# Substitutions in a nanobody designed against an eL8-family protein

The target was the ribosomal protein eL8/eL30/eS12/Gadd45 domain-containing protein from Bacillota.

Target sequence, possibly a single domain: MDILNETAPEVPPSLWELRTEQKVVGVKQLKKALREGRAQRVFLAENADPHLTASVVQLCSQCQVPCTWVSTMEDLGRACGIHVGAAAAAVITPGT

Starting nanobody, numbered sequentially along the chain: EVQLVESGGGLVQPGGSLTLSCAASGFDVRTNTFAWYRQAPGKKRELVAGISDWGTTIYMDSVKGRFTISRDNAKNSVYLQMNSLRAEDTAVYYCATALEIYEGSGPIGRPKELWGQGTLVTVSS

Co-folded model of the target and the binder:
């Protein structure tokens, strides 16, 4: 079952930002970060509940924050360093 | 037509230094995240360092304090300064980015991951 992962990096180029400590995971925390102006980039799983992801896309557009898709909740959770799937995550400002 | 080209690899003694370059064409380095990966023989390709379009950097633990990732917007390039090199740093080093693909007014799915061809770094006595 691991043949697909033998040449692929553990942390792909599209997701490595989620390995920073400067992130939030989950739709509720992500929406809070967006409203507070702290979100820099949002990641959404394509196989998550479309009502949840649509609401996040709308908020990202309103806040002018980039939003990108990840194929599965499992991939997004793994990128965040957690043992469960994630529907959404965001990298946040490190503070200045 | 988009492309990443790595250069600067070579043979170096332990304790030595090299600077790797990653030249982007067909798109702007200012608006994209970049990372350096490396792959030693028989190993998985692993993240070495990353730089975001906001200037946030990350480094794998074994290279912290020795390697520095940077971006030069005027040359449309990303660099990896490697100091205090060790034998275990021997690998093919790859530059990579993720490009958003737009159709009409917004992204249409997962970004396209773009890789360079790699540059070999050999650290040997």
């Amino acid at each position: 079952m691991d043949i697909l992962n033998e040449t692929a990096p553990e942390v792909p180029p599209s997701l490595w930002e989620l390995r920073t400590e400067q992130k939030v995971v989950g739709v509720k925390q992500l929406k809070k970060a967006l409203r507070e102006g702290r979100a820099q980039r949002v990641f959404l799983a394509e196989n998550a509940d479309p009502h949840l992801t649509a609401s996040v896309v709308q908020l990202c557009s309103q806040c002018q924050v980039p939003c990108t898709w990840v194929s599965t909740m499992e991939d997004l959770g793994r990128a965040c360093g957690i043992h469960v799937g994630a529907a959404a995550a965001a990298v946040i400002t490190p503070g200045t | 037509e988009v492309q990443l080209v790595e250069s600067g690899g070579g043979l170096v003694q332990p304790g030595g230094s090299l600077t790797l370059s990653c030249a982007a064409s067909g798109f702007d380095v200012r608006t994209n995240t970049f990372a350096w990966y490396r792959q030693a023989p028989g190993k998985k390709r692993e993240l070495v360092a990353g730089i975001s379009d906001w200037g946030t950097t990350i480094y794998m633990d074994s290279v912290k304090g020795r390697f520095t990732i940077s971006r030069d917007n005027a040359k449309n390039s990303v660099y990896l300064q490697m100091n205090s090199l060790r034998a275990e740093d021997t690998a093919v080093y790859y530059c990579a980015t993720a490009l958003e693909i737009y159709e009409g007014s917004g992204p249409i799915g997962r970004p396209k991951e773009l890789w360079g061809q790699g540059t070999l770094v050999t650290v040997s006595s």

All structures and binding effects described here were computed, not measured.

## F34M/E100R

In the starting binder, Phe34 in CDR1 only grazed target Trp16, and Glu100 in CDR3 hydrogen-bonded to target Thr68. The variant ranked higher and became the parent sequence, the basis for further substitutions.

Met34 remained marginal to the interface. Arg100 kept the hydrogen bond and rested against target Pro66, despite the like charge of target Arg41 nearby. Binder Pro107 also gained contact with target Val57 and Ser61. Neither substitution could be credited alone.

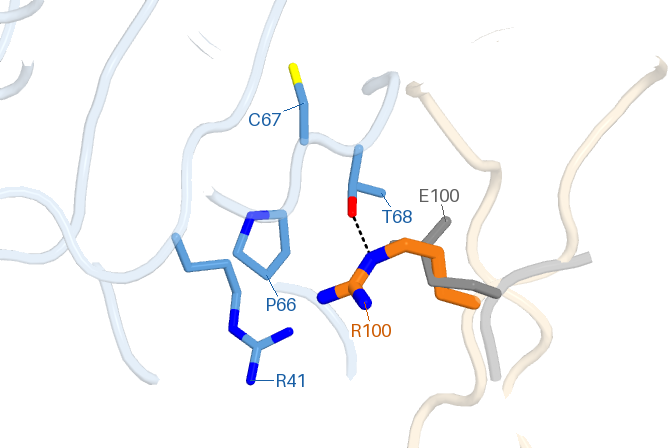
E100R near target Arg41, Pro66 and Thr68, with the old side chain gray, the new one orange and target residues blue. Here and below, any dashes link polar atoms that lie close in one sampled model; the text goes by what most predictions agree on, which may be fewer bonds.

## T33S/I108R

Binder Thr33 in CDR1 lay against target Trp16 and Glu17, and Ile108 in CDR3 against target Val57, Cys67, Thr68 and Trp69. This pair underperformed the parent sequence in silico and was dropped.

Ser33 retained only Trp16, Arg108 merely brushed Trp69, and binder Gly109 lost a backbone hydrogen bond to target Cys67. A charge probably suited this largely nonpolar patch poorly, although losing the threonine methyl group may also have mattered.

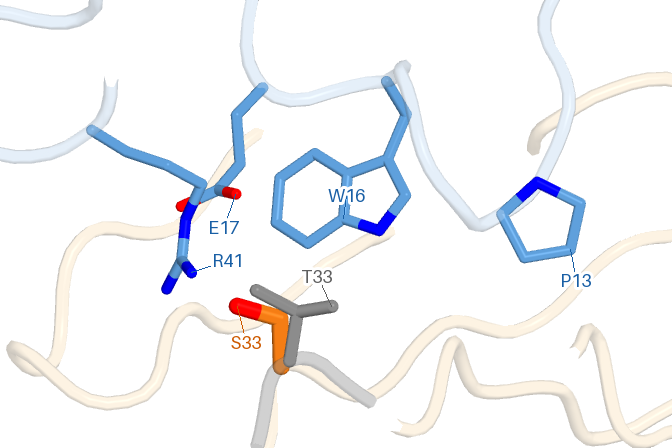
T33S beside target Trp16 and Glu17.

## I51V/P107F

Binder Ile51 in CDR2 scarcely reached target Trp16, while Pro107 in CDR3 touched target Val57 and Ser61. The ranking was essentially unchanged, so the parent sequence stayed.

Val51 was equally peripheral. Phe107 met target Ser61 and Gln64 and formed a backbone hydrogen bond with target Cys67, apparently an even exchange of contacts.

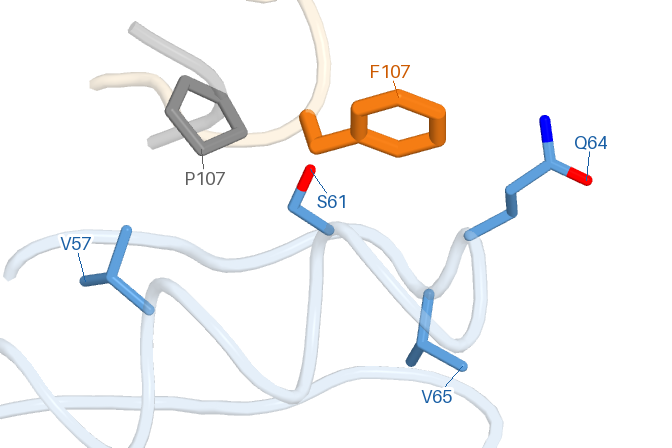
P107F among target Val57, Ser61, Gln64 and Val65.

## I58L/E113R

Binder Ile58 in CDR2 contacted target Trp16, Arg19 and Thr20. Glu113 in CDR3 sat against target Pro13 and Ser14, hydrogen-bonding to the serine's backbone and side chain. By the model, the variant was far less likely to bind, and it was discarded.

No reliable binding arrangement emerged, so new contacts could not be assigned. Arginine's side chain cannot accept hydrogen bonds as glutamate does, a plausible cause, though the leucine's effect was not separated.

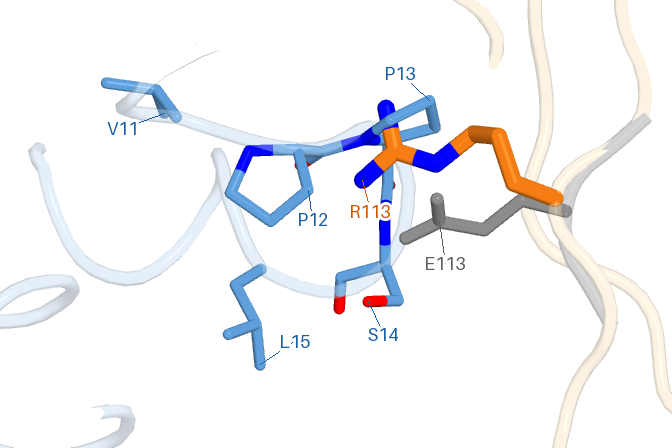
E113R overlaid on the parent sequence's pose, near target Pro13 and Ser14.

## A96L

Binder Ala96, at the base of CDR3, touched target Pro13. Leucine here was predicted to weaken binding greatly and was not kept.

Leu96 still reached Pro13, but binder Tyr37 lost its hydrogen bond to the target Pro12 backbone, and binder Glu113 lost its packing and side-chain hydrogen bond with target Ser14. The extra bulk probably displaced this target loop from a close fit.

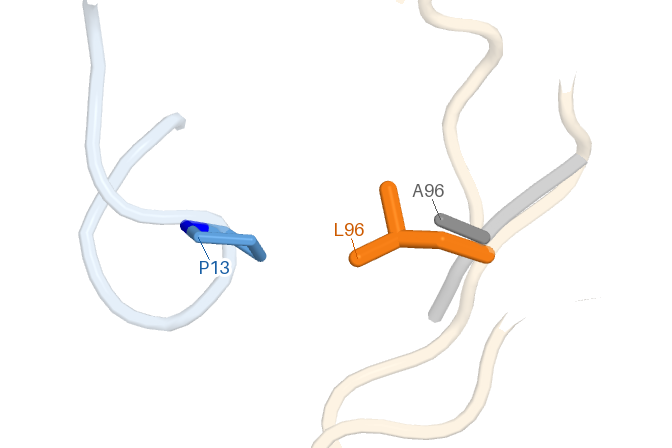
A96L next to target Pro13.

## G109S

Binder Gly109 in CDR3 paired with target Cys67 and Trp69 through backbone hydrogen bonds. The serine variant outperformed the parent sequence in silico and replaced it.

Ser109 preserved that pairing and added hydrogen bonds to the Cys67 backbone and to target Thr68, while binder Arg100 let go of target Pro66 and Thr68. A small hydroxyl side chain likely secured the loop along the target strand, perhaps also reducing the flexibility that glycine allowed.

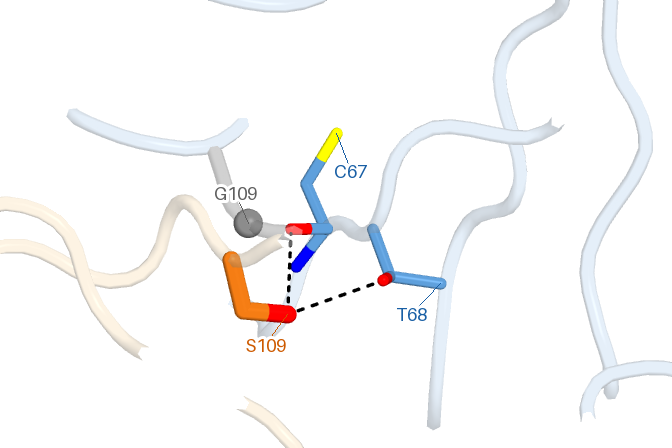
G109S alongside target Cys67 and Thr68.

## R110G/E113D

In the binder's CDR3, Arg110 formed a salt bridge with target Glu46 and leaned on target Trp69, while Glu113 engaged target Pro13 and Ser14. The variant ranked lower and was set aside.

Gly110 made no lasting contact, and Asp113 touched only Pro13. Aspartate kept the charge but was apparently too short to reach Ser14. Either loss could explain the decline.

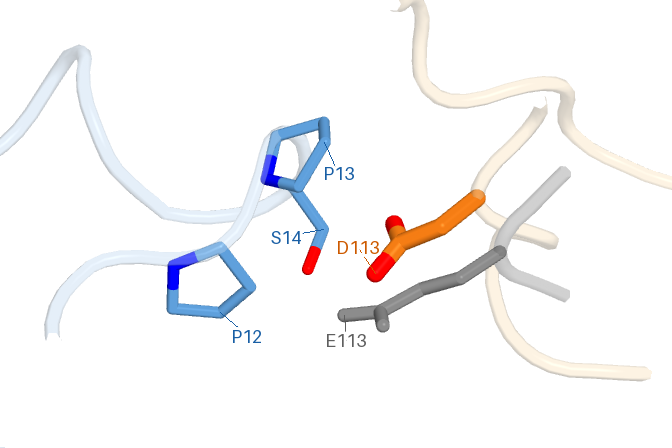
E113D near target Pro12, Pro13 and Ser14.

## T33I/I108V

Binder Thr33 touched target Trp16 and Glu17, and Ile108 touched target Val57 and Cys67. Predicted binding held about level, and the parent sequence was retained.

Ile33 kept both partners, while Val108 kept its own and also contacted target Thr68 and Trp69. Both replacements preserved a beta-branched shape, which may explain why they were tolerated.

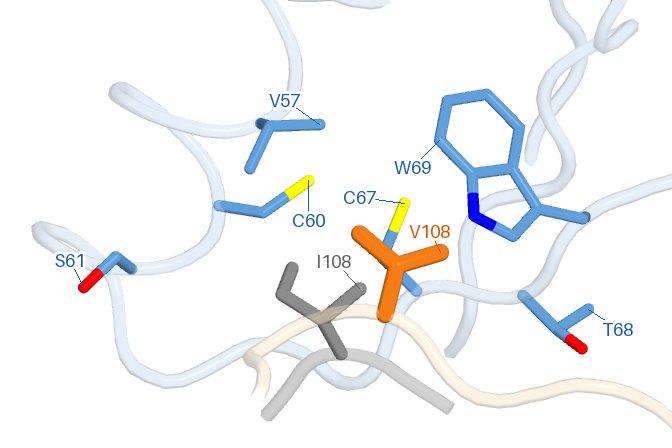
I108V with target Val57, Cys67, Thr68 and Trp69.

## P111L

Binder Pro111 in CDR3 rested on target Ser14. The variant ranked alongside the parent sequence and was not adopted.

Leu111 additionally reached target Phe43 and Thr68. However, binder Ser109 lost its backbone bond to target Trp69, and binder Arg110 its salt bridge to target Glu46, possibly cancelling the gain in packing.

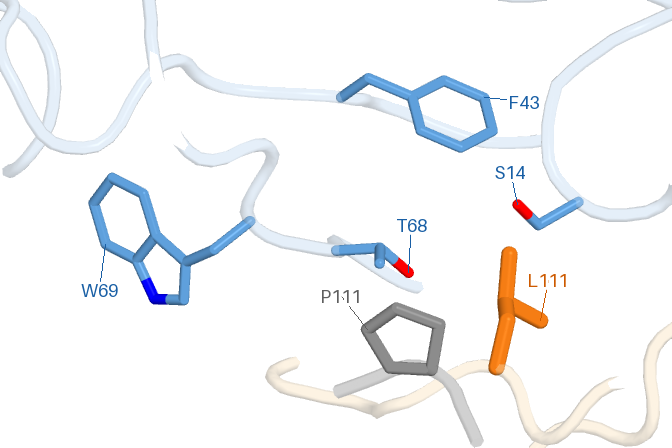
P111L among target Ser14, Phe43 and Thr68.

## A35K/G50Y

Binder Ala35 in CDR1 sat against target Trp16, which Gly50 in CDR2 only skimmed. This combination ranked far lower and was discarded.

The model could not place the binder with confidence, leaving no contacts to interpret. Two large side chains probably crowded the space that Trp16 had occupied, but their separate effects were unknown.

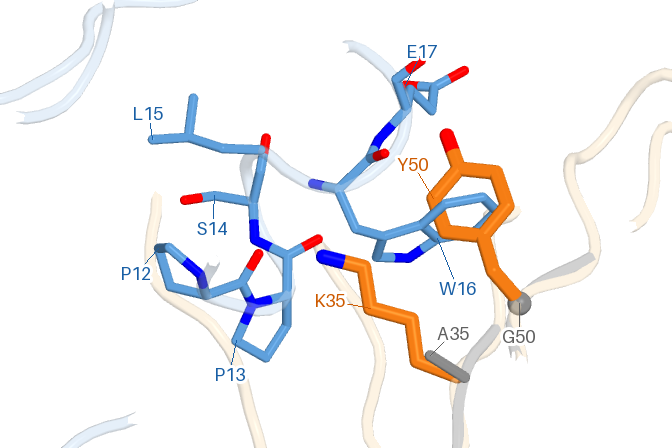
A35K/G50Y overlaid on the parent sequence's pose, with target residues Pro12 through Glu17.

## P111S

Serine replaced binder Pro111, whose contact was target Ser14. By the model, the variant was about as likely to bind as the parent sequence, which stayed.

Ser111 made a backbone hydrogen bond with target Trp69, while binder Ser109 lost some bonding to target Cys67 and Thr68. As with leucine, gains here seemed to be offset nearby.

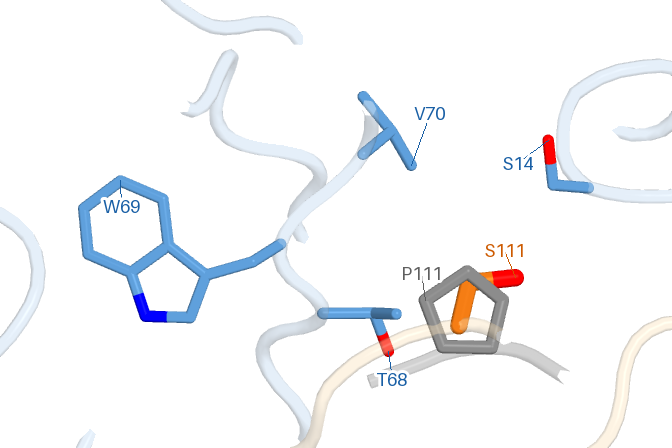
P111S near target Ser14, Thr68 and Trp69.

## W54L/T56I

In the binder's CDR2, Trp54 touched target Gln40, and Thr56 had no persistent target partner. Together the substitutions were predicted to strengthen binding, and both entered the parent sequence.

Leu54 contacted target Gln40 and Arg41, and Ile56 reached target Thr20 and Val91. Binder Ser52 also settled against target Trp16 and Glu17, hydrogen-bonding to the latter. The aliphatic pair probably seated the whole loop more closely, though neither substitution was tested alone.

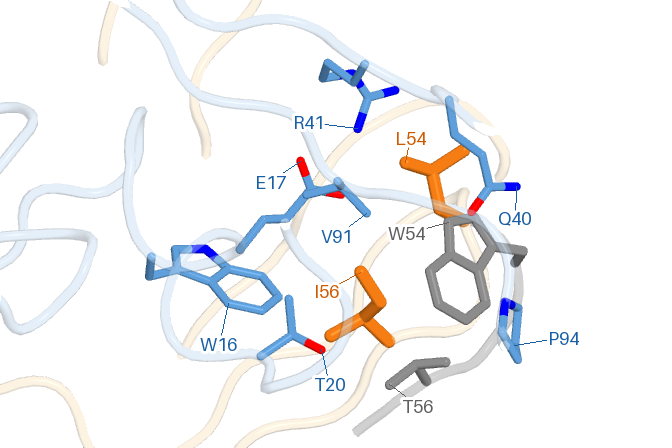
W54L/T56I with target Thr20, Gln40, Arg41 and Val91.

## D53E

Binder Asp53 in CDR2 formed a salt bridge with target Arg41 while lying near the like-charged target Glu17. Lengthening it made little difference in silico, and aspartate was retained.

Glu53 had the same attraction and repulsion, suggesting that either acid fitted.

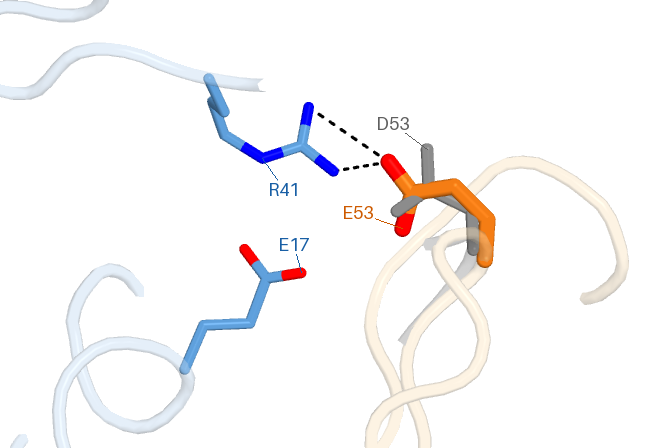
D53E beside target Glu17 and Arg41.

## L54Y/E113S

Binder Leu54 lay against target Gln40 and Arg41, and Glu113 held target Pro13 and Ser14. The variant underperformed in silico and was not carried forward.

Tyr54 hydrogen-bonded to target Glu17 and touched target Gln40 and Val91, but binder Ser52 lost its hold on target Trp16 and Glu17. Ser113 kept only Pro13. Losing the Ser14 hydrogen bonds again accompanied a decline, although the disturbance in CDR2 may have contributed.

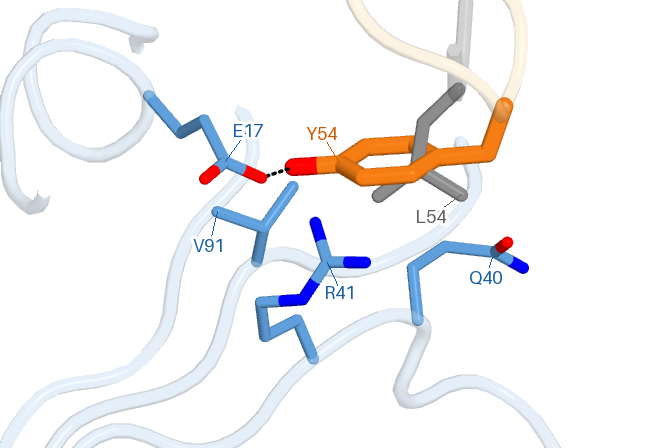
L54Y among target Glu17, Gln40, Arg41 and Val91.

## T33K/I56Y

Binder Thr33 contacted target Trp16 and Glu17, while Ile56 contacted target Thr20 and Val91. These substitutions were predicted to weaken binding, so neither was kept.

Lys33 gained a salt bridge to Glu17 and a hydrogen bond to the target Ser14 backbone, and Tyr56 also hydrogen-bonded to Glu17. These gains did not explain the outcome. Packing lost elsewhere, including binder Ser52 with target Trp16 and binder Ile108 with target Val57, hinted that the larger residues shifted the fit.

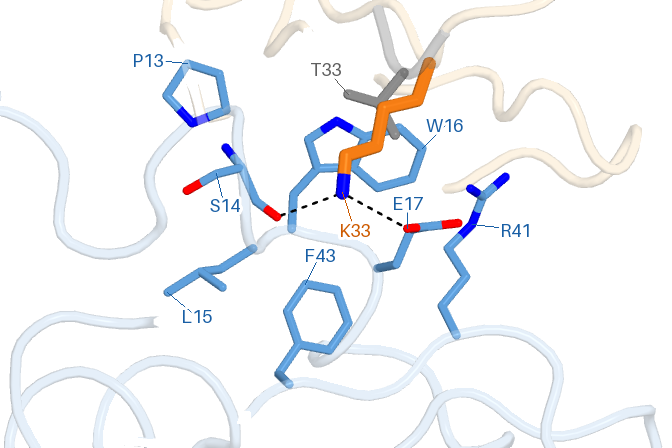
T33K near target Ser14, Trp16 and Glu17.

## G50D/S52Y

Binder Gly50 lay at the fringe of target Trp16, and Ser52 touched that ring and hydrogen-bonded to target Glu17. The variant ranked far below the parent sequence and was dropped.

Asp50 formed a salt bridge with target Arg19, and Tyr52 bonded to the Trp16 backbone. However, the serine's contacts disappeared, and binder Tyr37 lost interactions with target Pro12 and Pro13. Enlarging residues around Trp16 again appeared disruptive.

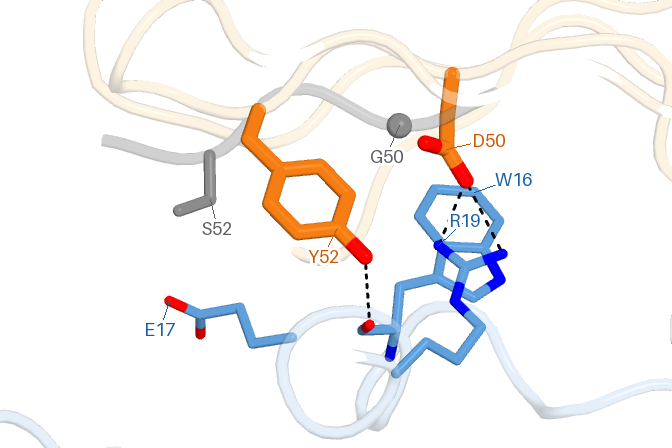
G50D/S52Y with target Trp16, Glu17 and Arg19.

## I58Y

Binder Ile58 leaned on target Trp16 and Arg19. Tyrosine left the ranking about the same and was not adopted.

Tyr58 kept both contacts and added target Thr20, while binder Ala35 lost Trp16. This position seemed to have room for a ring without benefiting from it.

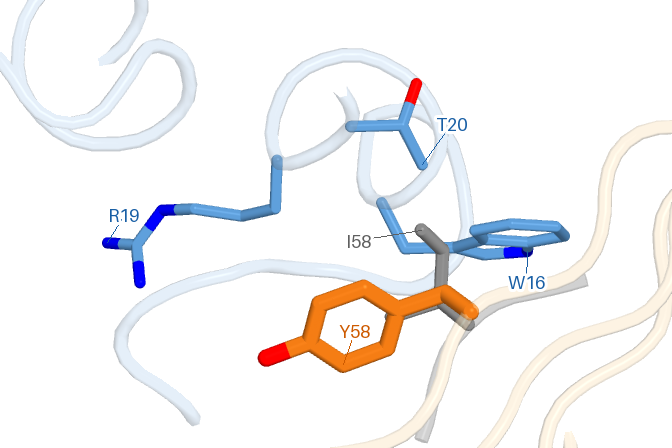
I58Y beside target Trp16, Arg19 and Thr20.

## R100E

Binder Arg100, close to the like-charged target Arg41, was returned to the starting glutamate. Predicted binding hardly changed, and the parent sequence kept arginine.

Glu100 made only glancing contact with Arg41, without a salt bridge. Charge here therefore seemed unimportant in this background. Met34 might have contributed to the earlier F34M/E100R gain, but intervening substitutions prevented a firm conclusion.

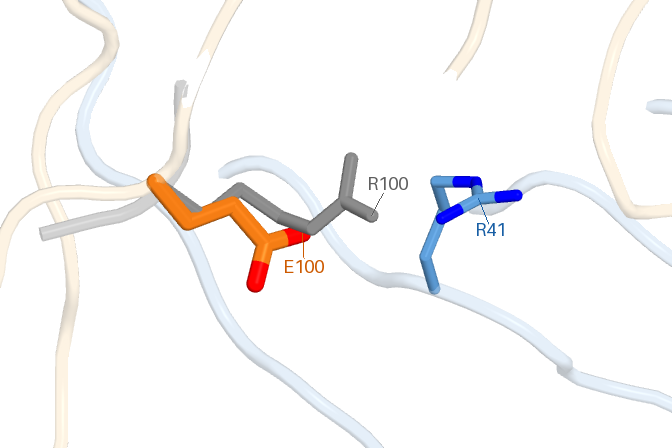
R100E next to target Arg41.

## The final design and what the predictions favored

The best design carried F34M/W54L/T56I/E100R/G109S. It ranked far higher than the start, and its interface was predicted with confidence.

Final sequence: EVQLVESGGGLVQPGGSLTLSCAASGFDVRTNTMAWYRQAPGKKRELVAGISDLGITIYMDSVKGRFTISRDNAKNSVYLQMNSLRAEDTAVYYCATALRIYEGSGPISRPKELWGQGTLVTVSS

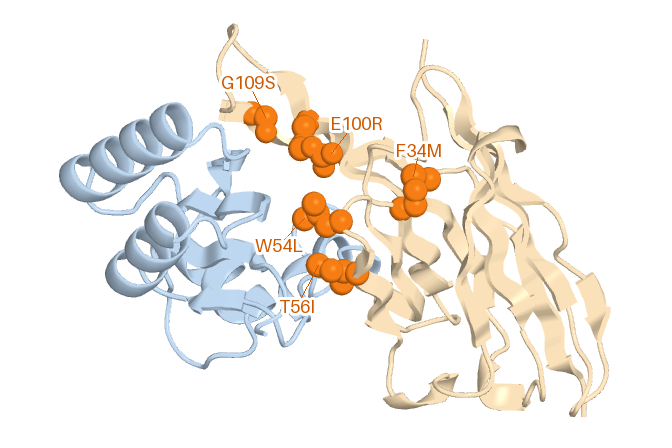
The final complex, with the target pale blue, the binder pale orange and side chains that differ from the start as orange spheres.

Around target Pro13 and Trp16, the predictions favored small binder residues: Ala96 most clearly, and Ala35, Gly50 and Ser52 on the evidence of paired substitutions. The binder's framework aromatics Tyr37 and Trp115, never varied, covered target Pro9 and Pro13. Binder Glu113 supplied an acceptor long enough to reach target Ser14.

Along the target strand from Cys67 to Trp69, the favored CDR3 combined backbone pairing with a branched nonpolar residue at 108, serine at 109 and Arg110 reaching target Glu46. In CDR2, it was the aliphatic pair Leu54 and Ile56 that ranked best, with either acid at 53 facing target Arg41. Binder positions 58, 100, 107 and 111 tolerated some variation.

The predictions argued against crowding the small residues, placing a charge at binder position 108 or giving up the hydrogen bonds to target Ser14. Variants that gained a salt bridge but lost surrounding packing still ranked lower.